# Nanobody mutations against bacterial glucose-6-phosphate isomerase

Target, bacterial glucose-6-phosphate isomerase: MQIKTVRTKEELASVLLSPEEKGPDFAYWVFSGVSQGGQWENMTVLTPGTYGQEFVKTFGHYHNDPHEETYRVVSGKGILLLQKKHFEEGSWTPNKVDRFIIVSILPGDETLITQEWGHSLSNVGNEPLITLDNWTHGHTPADYEEIEELHGMAFYLVKKDGTADIDPNPNYTDHPTPEFMTAAEFAKITKQSI

Starting nanobody, numbered sequentially along its chain: QVQLQESGGGLVQPGGSLRLSCAASGFTVSRYAMGWFRQAPGKEREFVAASNSRLGSTNYADSVKGRFTISTDNAKNTVYLQMNSLNSGDTAVYYCAAGSILIKTLERLAYYDYWGQGTQVTVSS

This is the structural model for those sequences.
């Protein structure tokens, strides 16, 4: 098991709602090689807290590789944000999304993410959020480029009056009405697409 | 600072009705998932009913469907559980709970961060 990624606040700044606001110096760690020939490859540990009003989150990305990815929650409370690619005449249009899905996740929950879904994980609890995934196909800067250019996902997940809420990201031209699903319901959608 | 205070419990005959109240302070009930759970002696705490006004969802345990109704009064910042057609299986301590995250699946205890002290409901012959 080795550290694959360490994301500081500075490294996350380009996708934050309010990068100038106070918050944890370290947003999250990703460890690789976490199981010996088992199902799981990576472990992600997200710090609890906020940057201003926005919950600590992963950078967000799409996979250029067409393989599916399974997520499992080990500990903590999280929200997985998912956005479906929009295509115009066969070309991906990154500043538009066809669907935006919000999945609340607890320990033991599993879900399945396919290539058409950009995704970001937020820690909405008071303890570290710990997840496992089975992704073995690597990431390149291209996997992050569109979300970085748009300064995040189509919505930011914010803490407002003690609870989670969403604010639209103005760098997207359309904001579909968010849908709320369980991990199992989302996995059913993605299983049908493969 | 968040507080939940249940009231309205008591002794009732089989077939009777009670309305439980849960007064909330330190937060606005319309922004939270609000739930009712119960615990009979020697049993684990179990789901009864919940609602999430922001998501438009309402859920009931199978054992109470058609008999119990969860509702809210936003002006009083209060959640109610109307319990009709009570039977001995409904005897328990009833707890109000609030969850501060966006949840659609309302029956899991782990989504609720705040709990009241409970109110006793006894259905006796």
């Amino acid at each position: 098991m080795q550290i694959k990624t360490v994301r500081t606040k500075e490294e996350l700044a380009s996708v934050l709602l309010s990068p100038e606001e106070k918050g944890p110096d370290f947003a999250y760690w990703v460890f690789s090689g976490v199981s010996q020939g088992g199902q799981w490859e990576n472990m992600t540990v997200l710090t609890p807290g906020t940057y201003g009003q926005e919950f600590v989150k992963t950078f967000g990305h799409y996979h250029n590789d067409p393989h599916e990815e399974t997520y499992r929650v080990v500990s903590g409370k999280g929200i997985l944000l998912l956005q479906k690619k929009h295509f115009e005449e066969g070309s991906w249009t990154p500043n538009k999304v066809d669907r935006f899905i919000i999945v609340s996740i607890l320990p033991g929950d599993e879900t399945l993410i396919t290539q058409e879904w950009g995704h970001s994980l937020s820690n909405v609890g008071n303890e570290p959020l710990i997840t496992l995934d089975n992704w073995t196909h690597g990431h390149t800067p291209a996997d992050y480029e569109e979300i970085e250019e748009l300064h995040g996902m189509a919505f930011y997940l914010v803490k407002k009056d003690g609870t989670a809420d969403i604010d639209p990201n103005p760098n997207y031209t359309d904001h579909p009405t968010p849908e709320f699903m369980t991990a199992a319901e989302f996995a059913k959608i993605t299983k049908q697409s493969i | 600072q968040v507080q939940l205070q249940e009231s309205g419990g008591g002794l009732v005959q089989p077939g009777g009705s009670l309305r439980l109240s849960c007064a909330a302070s330190g937060f606005t009930v319309s922004r939270y998932a609000m739930g009712w759970f119960r615990q009979a002696p020697g049993k684990e705490r179990e789901f009864v009913a919940a609602s999430n006004s922001r998501l438009g969802s309402t859920n009931y345990a199978d054992s109470v469907k058609g008999r119990f109704t969860i509702s809210t009064d936003n002006a009083k910042n209060t959640v109610y559980l109307q319990m009709n057609s009570l039977n001995s299986g409904d005897t328990a301590v009833y707890y109000c709970a609030a969850g501060s995250i966006l949840i659609k699946t309302l029956e899991r205890l782990a989504y609720y961060d705040y709990w009241g002290q409970g109110t006793q409901v006894t259905v006796s012959s």

All structures and binding effects described here come from prediction rather than measurement.

## 1. Positions 101 and 113

Binder Ile101 has no stable target contact, while Asp113 forms a salt bridge with target Lys77. What happens with tyrosine in place of Ile101 and serine in place of Asp113, both in CDR3?

Result: The candidate scores far below the starting design, which remains the baseline. Its placement is too uncertain to assign contacts. Losing the charge pair or adding a bulky ring could be responsible.

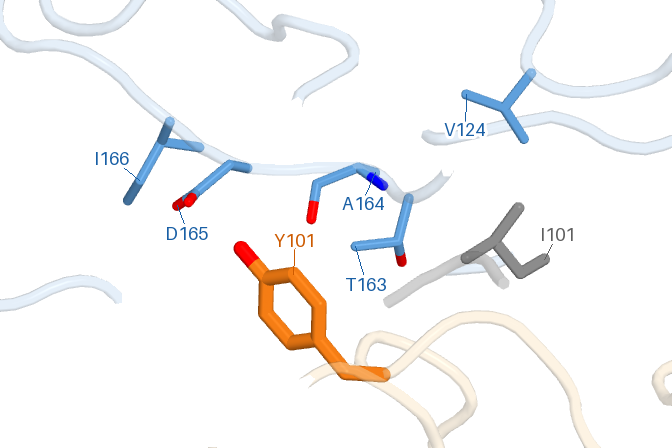
Tyrosine in place of Ile101, overlaid on the earlier pose near target Val124 and Thr163 to Ile166, with the old side chain gray, the new orange and target residues blue. In every panel, a dashed line is a polar contact in that particular model; some don't hold up in repeat predictions, and the text doesn't count them.

## 2. Positions 100 and 102

In CDR3, Ser100 contacts target Thr163, and Leu102 packs against target Ile79, Ala164 and Phe180. How does the binder fare with alanine in place of Ser100 and isoleucine in place of Leu102?

Result: Computed binding goes down. Ala100 keeps serine's contacts, but the binder's Ile102 misses target Ile79. Leucine's shape may suit this hydrophobic patch better, though neither mutation is tested alone.

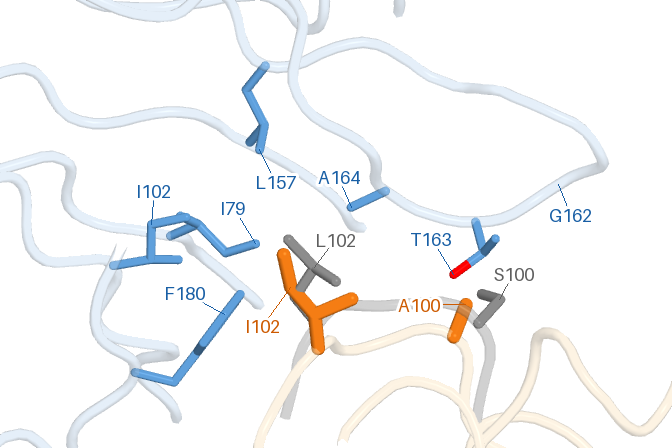
Isoleucine in place of Leu102 and alanine in place of Ser100, with target Ile79, Thr163, Ala164 and Phe180.

## 3. Position 110

CDR3's Ala110 only grazes target Lys77 and Leu106. What does glycine in place of Ala110 do?

Result: It is predicted to boost binding and joins the baseline. The Gly110 backbone hydrogen-bonds to target Lys77, and binder Ile101 now packs against that lysine too. Glycine's small size and flexibility probably let the loop settle closer.

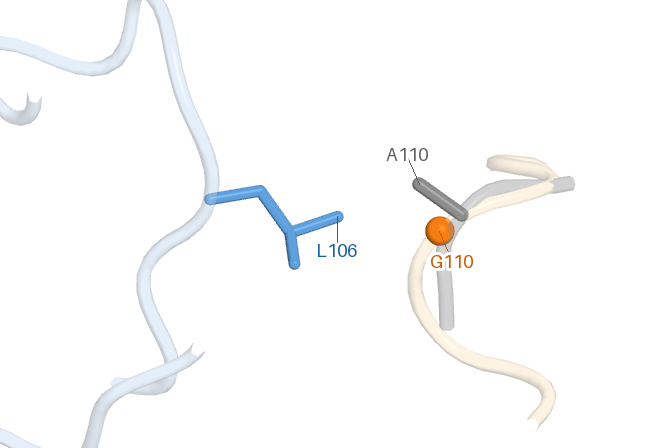
Glycine in place of Ala110, beside target Leu106.

## 4. Position 104

The binder's Lys104, in CDR3, has no consistent target partner. What is the effect of valine in place of Lys104?

Result: This candidate scores below the baseline. Valine packs against target Phe180 and Met181, but binder Arg31, Tyr32 and Arg54 lose hydrogen bonds to the target backbone. The new hydrophobic contact may come at the cost of fit elsewhere.

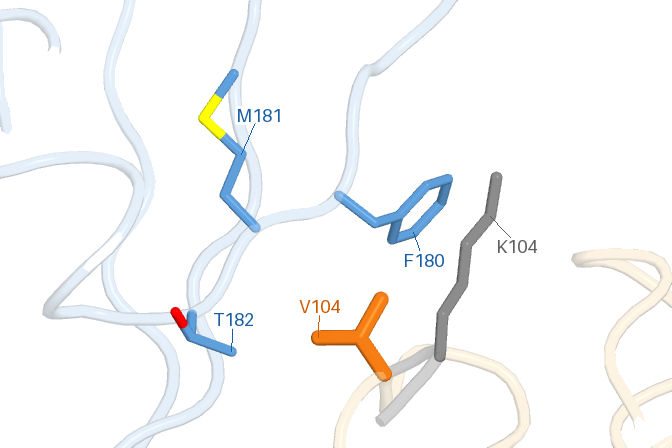
Valine in place of Lys104, with target Phe180, Met181 and Thr182.

## 5. Positions 103 and 111

In CDR3, Ile103 rests against target Ser104, and Tyr111 against target Leu106. What follows from threonine in place of Ile103 and phenylalanine in place of Tyr111?

Result: The pair is predicted to be advantageous, and both mutations enter the baseline. Thr103 makes little contact, while Phe111 spreads across target Ser104, Ile105 and Leu106. Binder Lys104 gains a salt bridge with target Glu185, although Tyr32 and Arg54 lose hydrogen bonds. A ring without a hydroxyl may sit better here, but the credit cannot be divided.

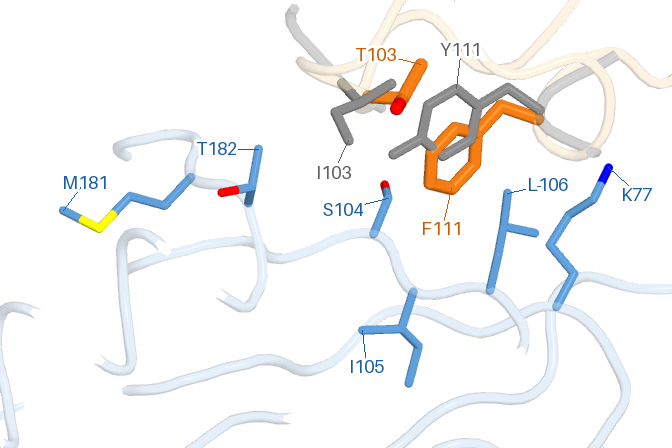
Phenylalanine in place of Tyr111 and threonine in place of Ile103, with target Lys77, Ser104, Ile105 and Leu106.

## 6. Position 105

The binder's Thr105, in CDR3, just brushes target Thr182. How does glutamate in place of Thr105 compare?

Result: Computed binding goes up, making this the new baseline. Glu105 packs against target Thr182, perhaps thanks to its longer reach. It also lies near the like-charged target Asp109, and binder Lys104 leaves target Phe180, so the contacts explain the gain only partly.

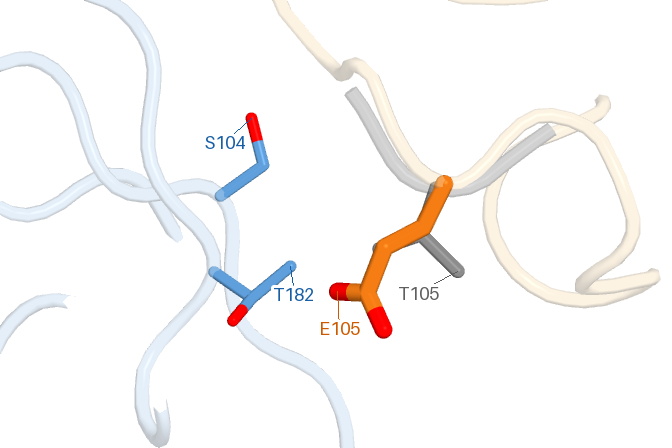
Glutamate in place of Thr105, with target Ser104 and Thr182.

## 7. Positions 100 and 110

Binder Ser100 now only skims target Thr163 and Ala164, while Gly110 hydrogen-bonds to target Lys77. What happens with arginine in place of Ser100 and proline in place of Gly110?

Result: Together they are predicted to diminish binding sharply. Arg100 hydrogen-bonds to target Asn126 and Ala164 but approaches the positive Lys159. Pro110 keeps the backbone bond, yet binder Leu102 loses target Ile79 and Asp165, and Phe111 loses target Ile105. Charge repulsion, a stiffer loop or both may disturb the packing.

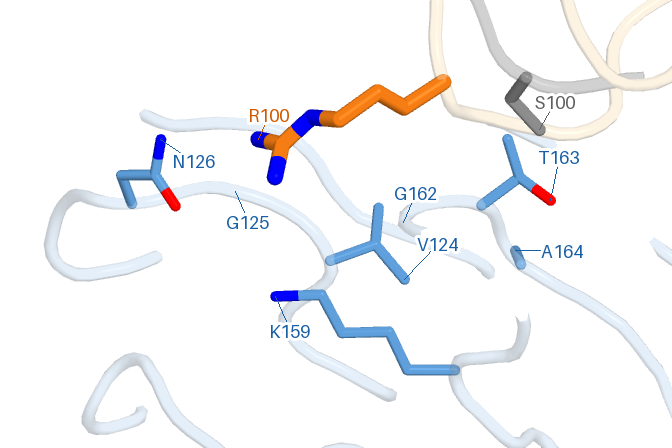
Arginine in place of Ser100, with target Asn126, Lys159, Thr163 and Ala164.

## 8. Positions 104 and 113

Binder Lys104 packs against target Met181 and Thr182 and pairs with Glu185; binder Asp113 pairs with target Lys77. What comes of asparagine in place of Lys104 and arginine in place of Asp113?

Result: The candidate scores below the baseline. Asn104 finds no lasting partner, and Arg113 hydrogen-bonds to target Asn126 and Gly162 while nearing the like-charged Lys159. The lost salt bridges are a plausible cause, though their shares are unknown.

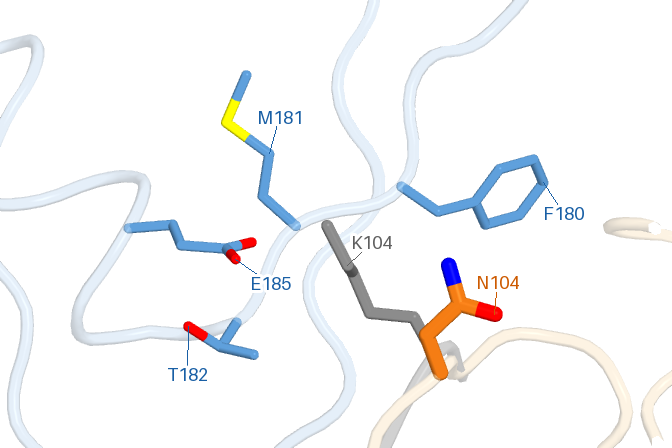
Asparagine in place of Lys104, with target Phe180, Met181, Thr182 and Glu185.

## 9. Position 108

CDR3's Arg108 lies against target Leu106 and forms a salt bridge with target Asp109. What does tryptophan in place of Arg108 do?

Result: The mutation is predicted to be severely damaging. Tryptophan packs against target Leu106 and Pro107 but cannot supply the charge pair, and binder Leu102 loses its backbone hydrogen bond to target Ser104. Extra nonpolar surface appears a poor substitute for arginine's charge.

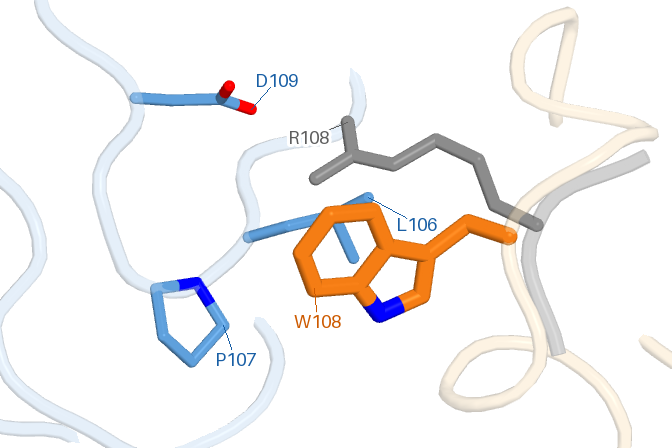
Tryptophan in place of Arg108, with target Leu106, Pro107 and Asp109.

## 10. Position 28

In CDR1, Thr28 makes only glancing contact with target Asp161. How does isoleucine in place of Thr28 fare?

Result: It is predicted to be tolerated, with no clear change, and the baseline keeps threonine. Isoleucine forms no persistent contact, suggesting that this peripheral position contributes little.

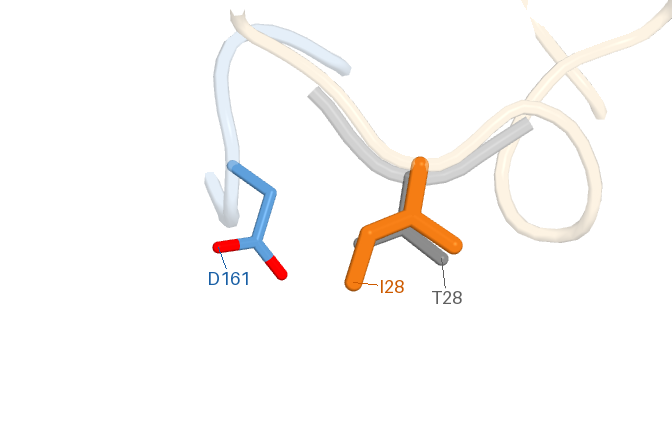
Isoleucine in place of Thr28, near target Asp161.

## 11. Position 27

Phe27, also in CDR1, scarcely reaches target Asp161. What is the effect of histidine in place of Phe27?

Result: The candidate scores about level with the baseline and is not adopted. His27 packs against target Asp161, and binder Tyr114 gains a hydrogen bond to the backbone of target Gly162. These additions at the rim seem to count for little.

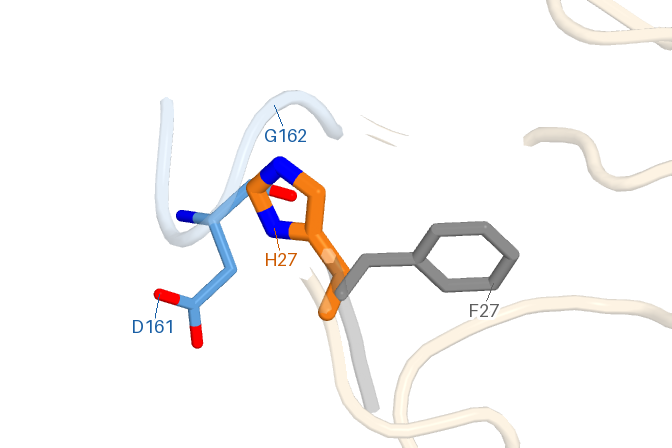
Histidine in place of Phe27, with target Asp161 and Gly162.

## 12. Position 110

Binder Gly110 contacts target Lys77 through a backbone hydrogen bond. What happens with aspartate in place of Gly110?

Result: Computed binding goes down. Aspartate keeps that bond and packs against target Leu106, but forms no salt bridge with the lysine. As in the proline candidate, binder Phe111 loses target Ile105. Since glycine also scores above alanine, a side chain here may simply get in the way.

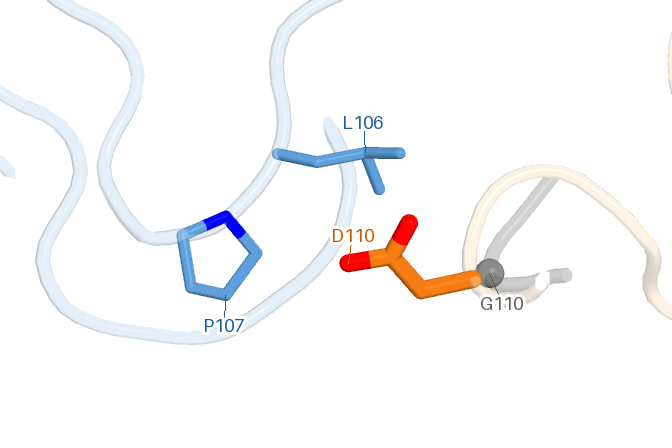
Aspartate in place of Gly110, with target Leu106 and Pro107.

## 13. Positions 55 and 111

CDR2's Leu55 packs against target Phe180, and CDR3's Phe111 covers target Ser104, Ile105 and Leu106. What follows from valine in place of Leu55 and tyrosine in place of Phe111?

Result: This combination is predicted to diminish binding. Val55 still meets target Phe180. Tyr111 hydrogen-bonds to the backbone of target Ser104 but loses target Ile105, while binder Leu102 gives up its own bond to that serine. This fits a preference for phenylalanine, though the shorter valine may contribute.

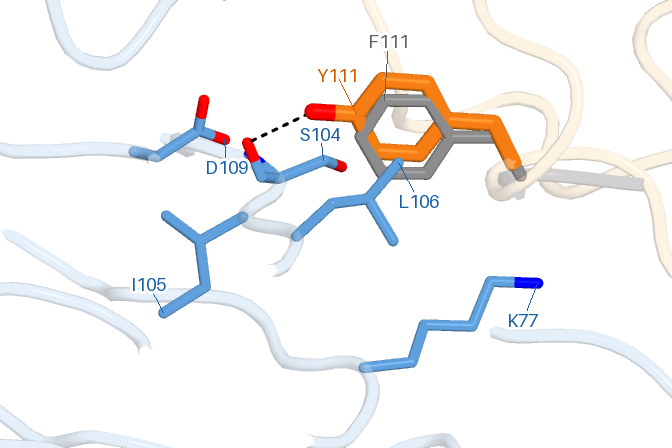
Tyrosine in place of Phe111, with target Lys77, Ser104, Ile105, Leu106 and Asp109.

## 14. Position 31

CDR1's Arg31 packs against target Asp161 and forms salt bridges with it and Asp165. How does lysine in place of Arg31 compare?

Result: Computed binding is essentially unchanged, and the baseline retains arginine. Lysine keeps the packing but neither salt bridge. Those bridges therefore seem dispensable, at least while a long, positive side chain remains near the acidic patch.

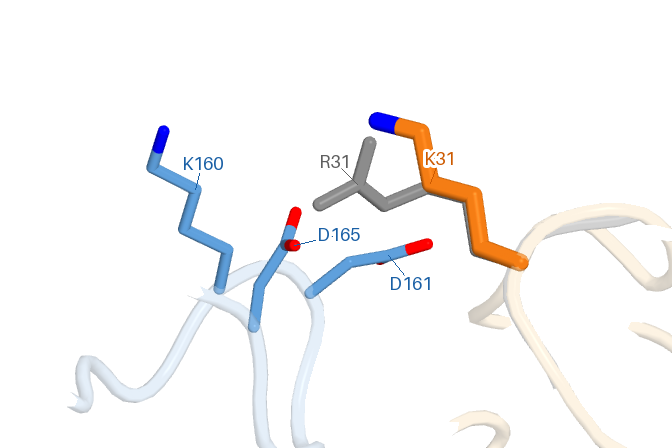
Lysine in place of Arg31, with target Lys160, Asp161 and Asp165.

## 15. Positions 27 and 31

Binder Phe27 lightly touches target Asp161, while Arg31 pairs with target Asp161 and Asp165. What happens with arginine in place of Phe27 and glycine in place of Arg31?

Result: The candidate scores below the baseline. Arg27 packs against target Asp161 and Gly162 and hydrogen-bonds to the Asp161 backbone, a bond that binder Tyr32 loses. Gly31 only grazes target Thr163. Removing the side chain at 31 may cost more than shortening it to lysine, but Arg27 could also be responsible.

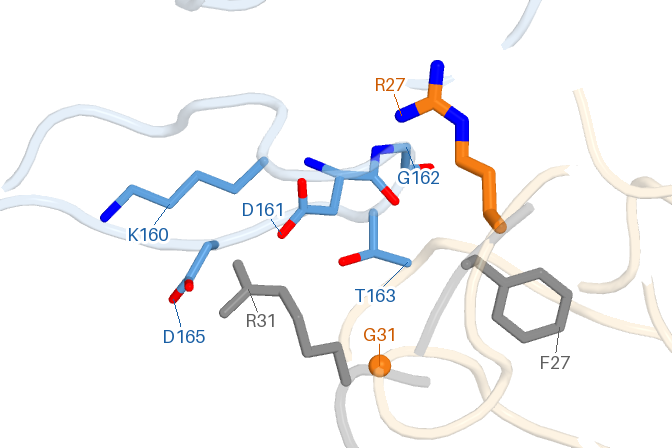
Glycine in place of Arg31 and arginine in place of Phe27, with target Asp161, Gly162, Thr163 and Asp165.

## 16. Position 111

Binder Phe111 lies across target Ser104, Ile105 and Leu106. What does methionine in place of Phe111 do?

Result: Computed binding goes down steeply. Methionine retains only target Leu106, and binder Leu102 loses target Ile79. New hydrogen bonds from binder Arg54 and Ser100 to target Ala164 do not compensate. A flat, rigid ring apparently fits this surface better than a flexible hydrophobic chain.

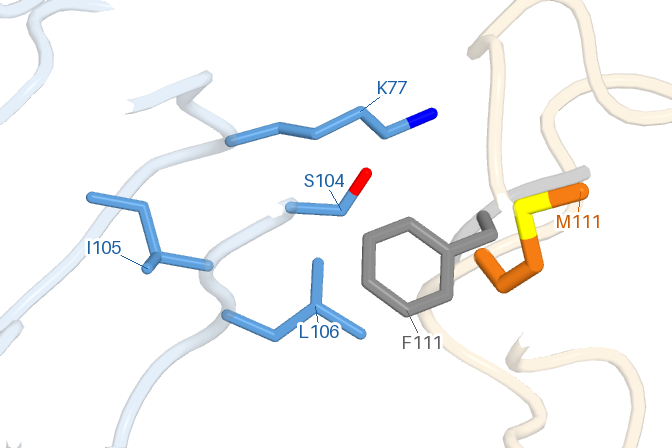
Methionine in place of Phe111, with target Lys77, Ser104, Ile105 and Leu106.

## The best design and what the predictions favor

The best design is candidate 6, with threonine in place of Ile103, glutamate in place of Thr105, glycine in place of Ala110 and phenylalanine in place of Tyr111. It scores far above the starting design, and its interface is predicted with confidence.

Final sequence: QVQLQESGGGLVQPGGSLRLSCAASGFTVSRYAMGWFRQAPGKEREFVAASNSRLGSTNYADSVKGRFTISTDNAKNTVYLQMNSLNSGDTAVYYCAAGSILTKELERLGFYDYWGQGTQVTVSS

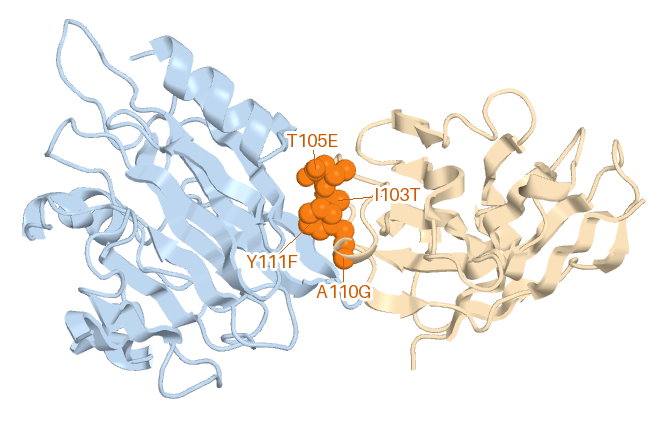
The whole final complex, with the target pale blue, the binder pale orange and side chains that differ from the start as orange spheres.

The predictions favor an interface carried mainly by CDR3. Its nonpolar anchors are the binder's Leu102, against target Ile79, Ala164 and Phe180, and Phe111, across target Ser104 to Leu106. Glycine is preferred at binder position 110, where the backbone meets target Lys77, and glutamate over threonine at 105, beside target Thr182.

Around these, the favored design pairs binder Arg108 with target Asp109, binder Lys104 with target Glu185, and binder Asp113 with target Lys77. Only Arg108 has its charge pair tested by a lone mutation. Outside CDR3, Leu55 meets target Phe180, Arg54 pairs with target Asp165, and position 31 accepts arginine or lysine. Positions 27 and 28 tolerate the single mutations tried.

The predictions argue against adding a side chain at 110, giving up the ring at 111, or trading the positive charges at 104 and 108 for hydrophobic groups. More tentatively, they discourage arginine near target Lys159. Extra contacts offer little predicted benefit when they disturb the CDR3 packing already in place.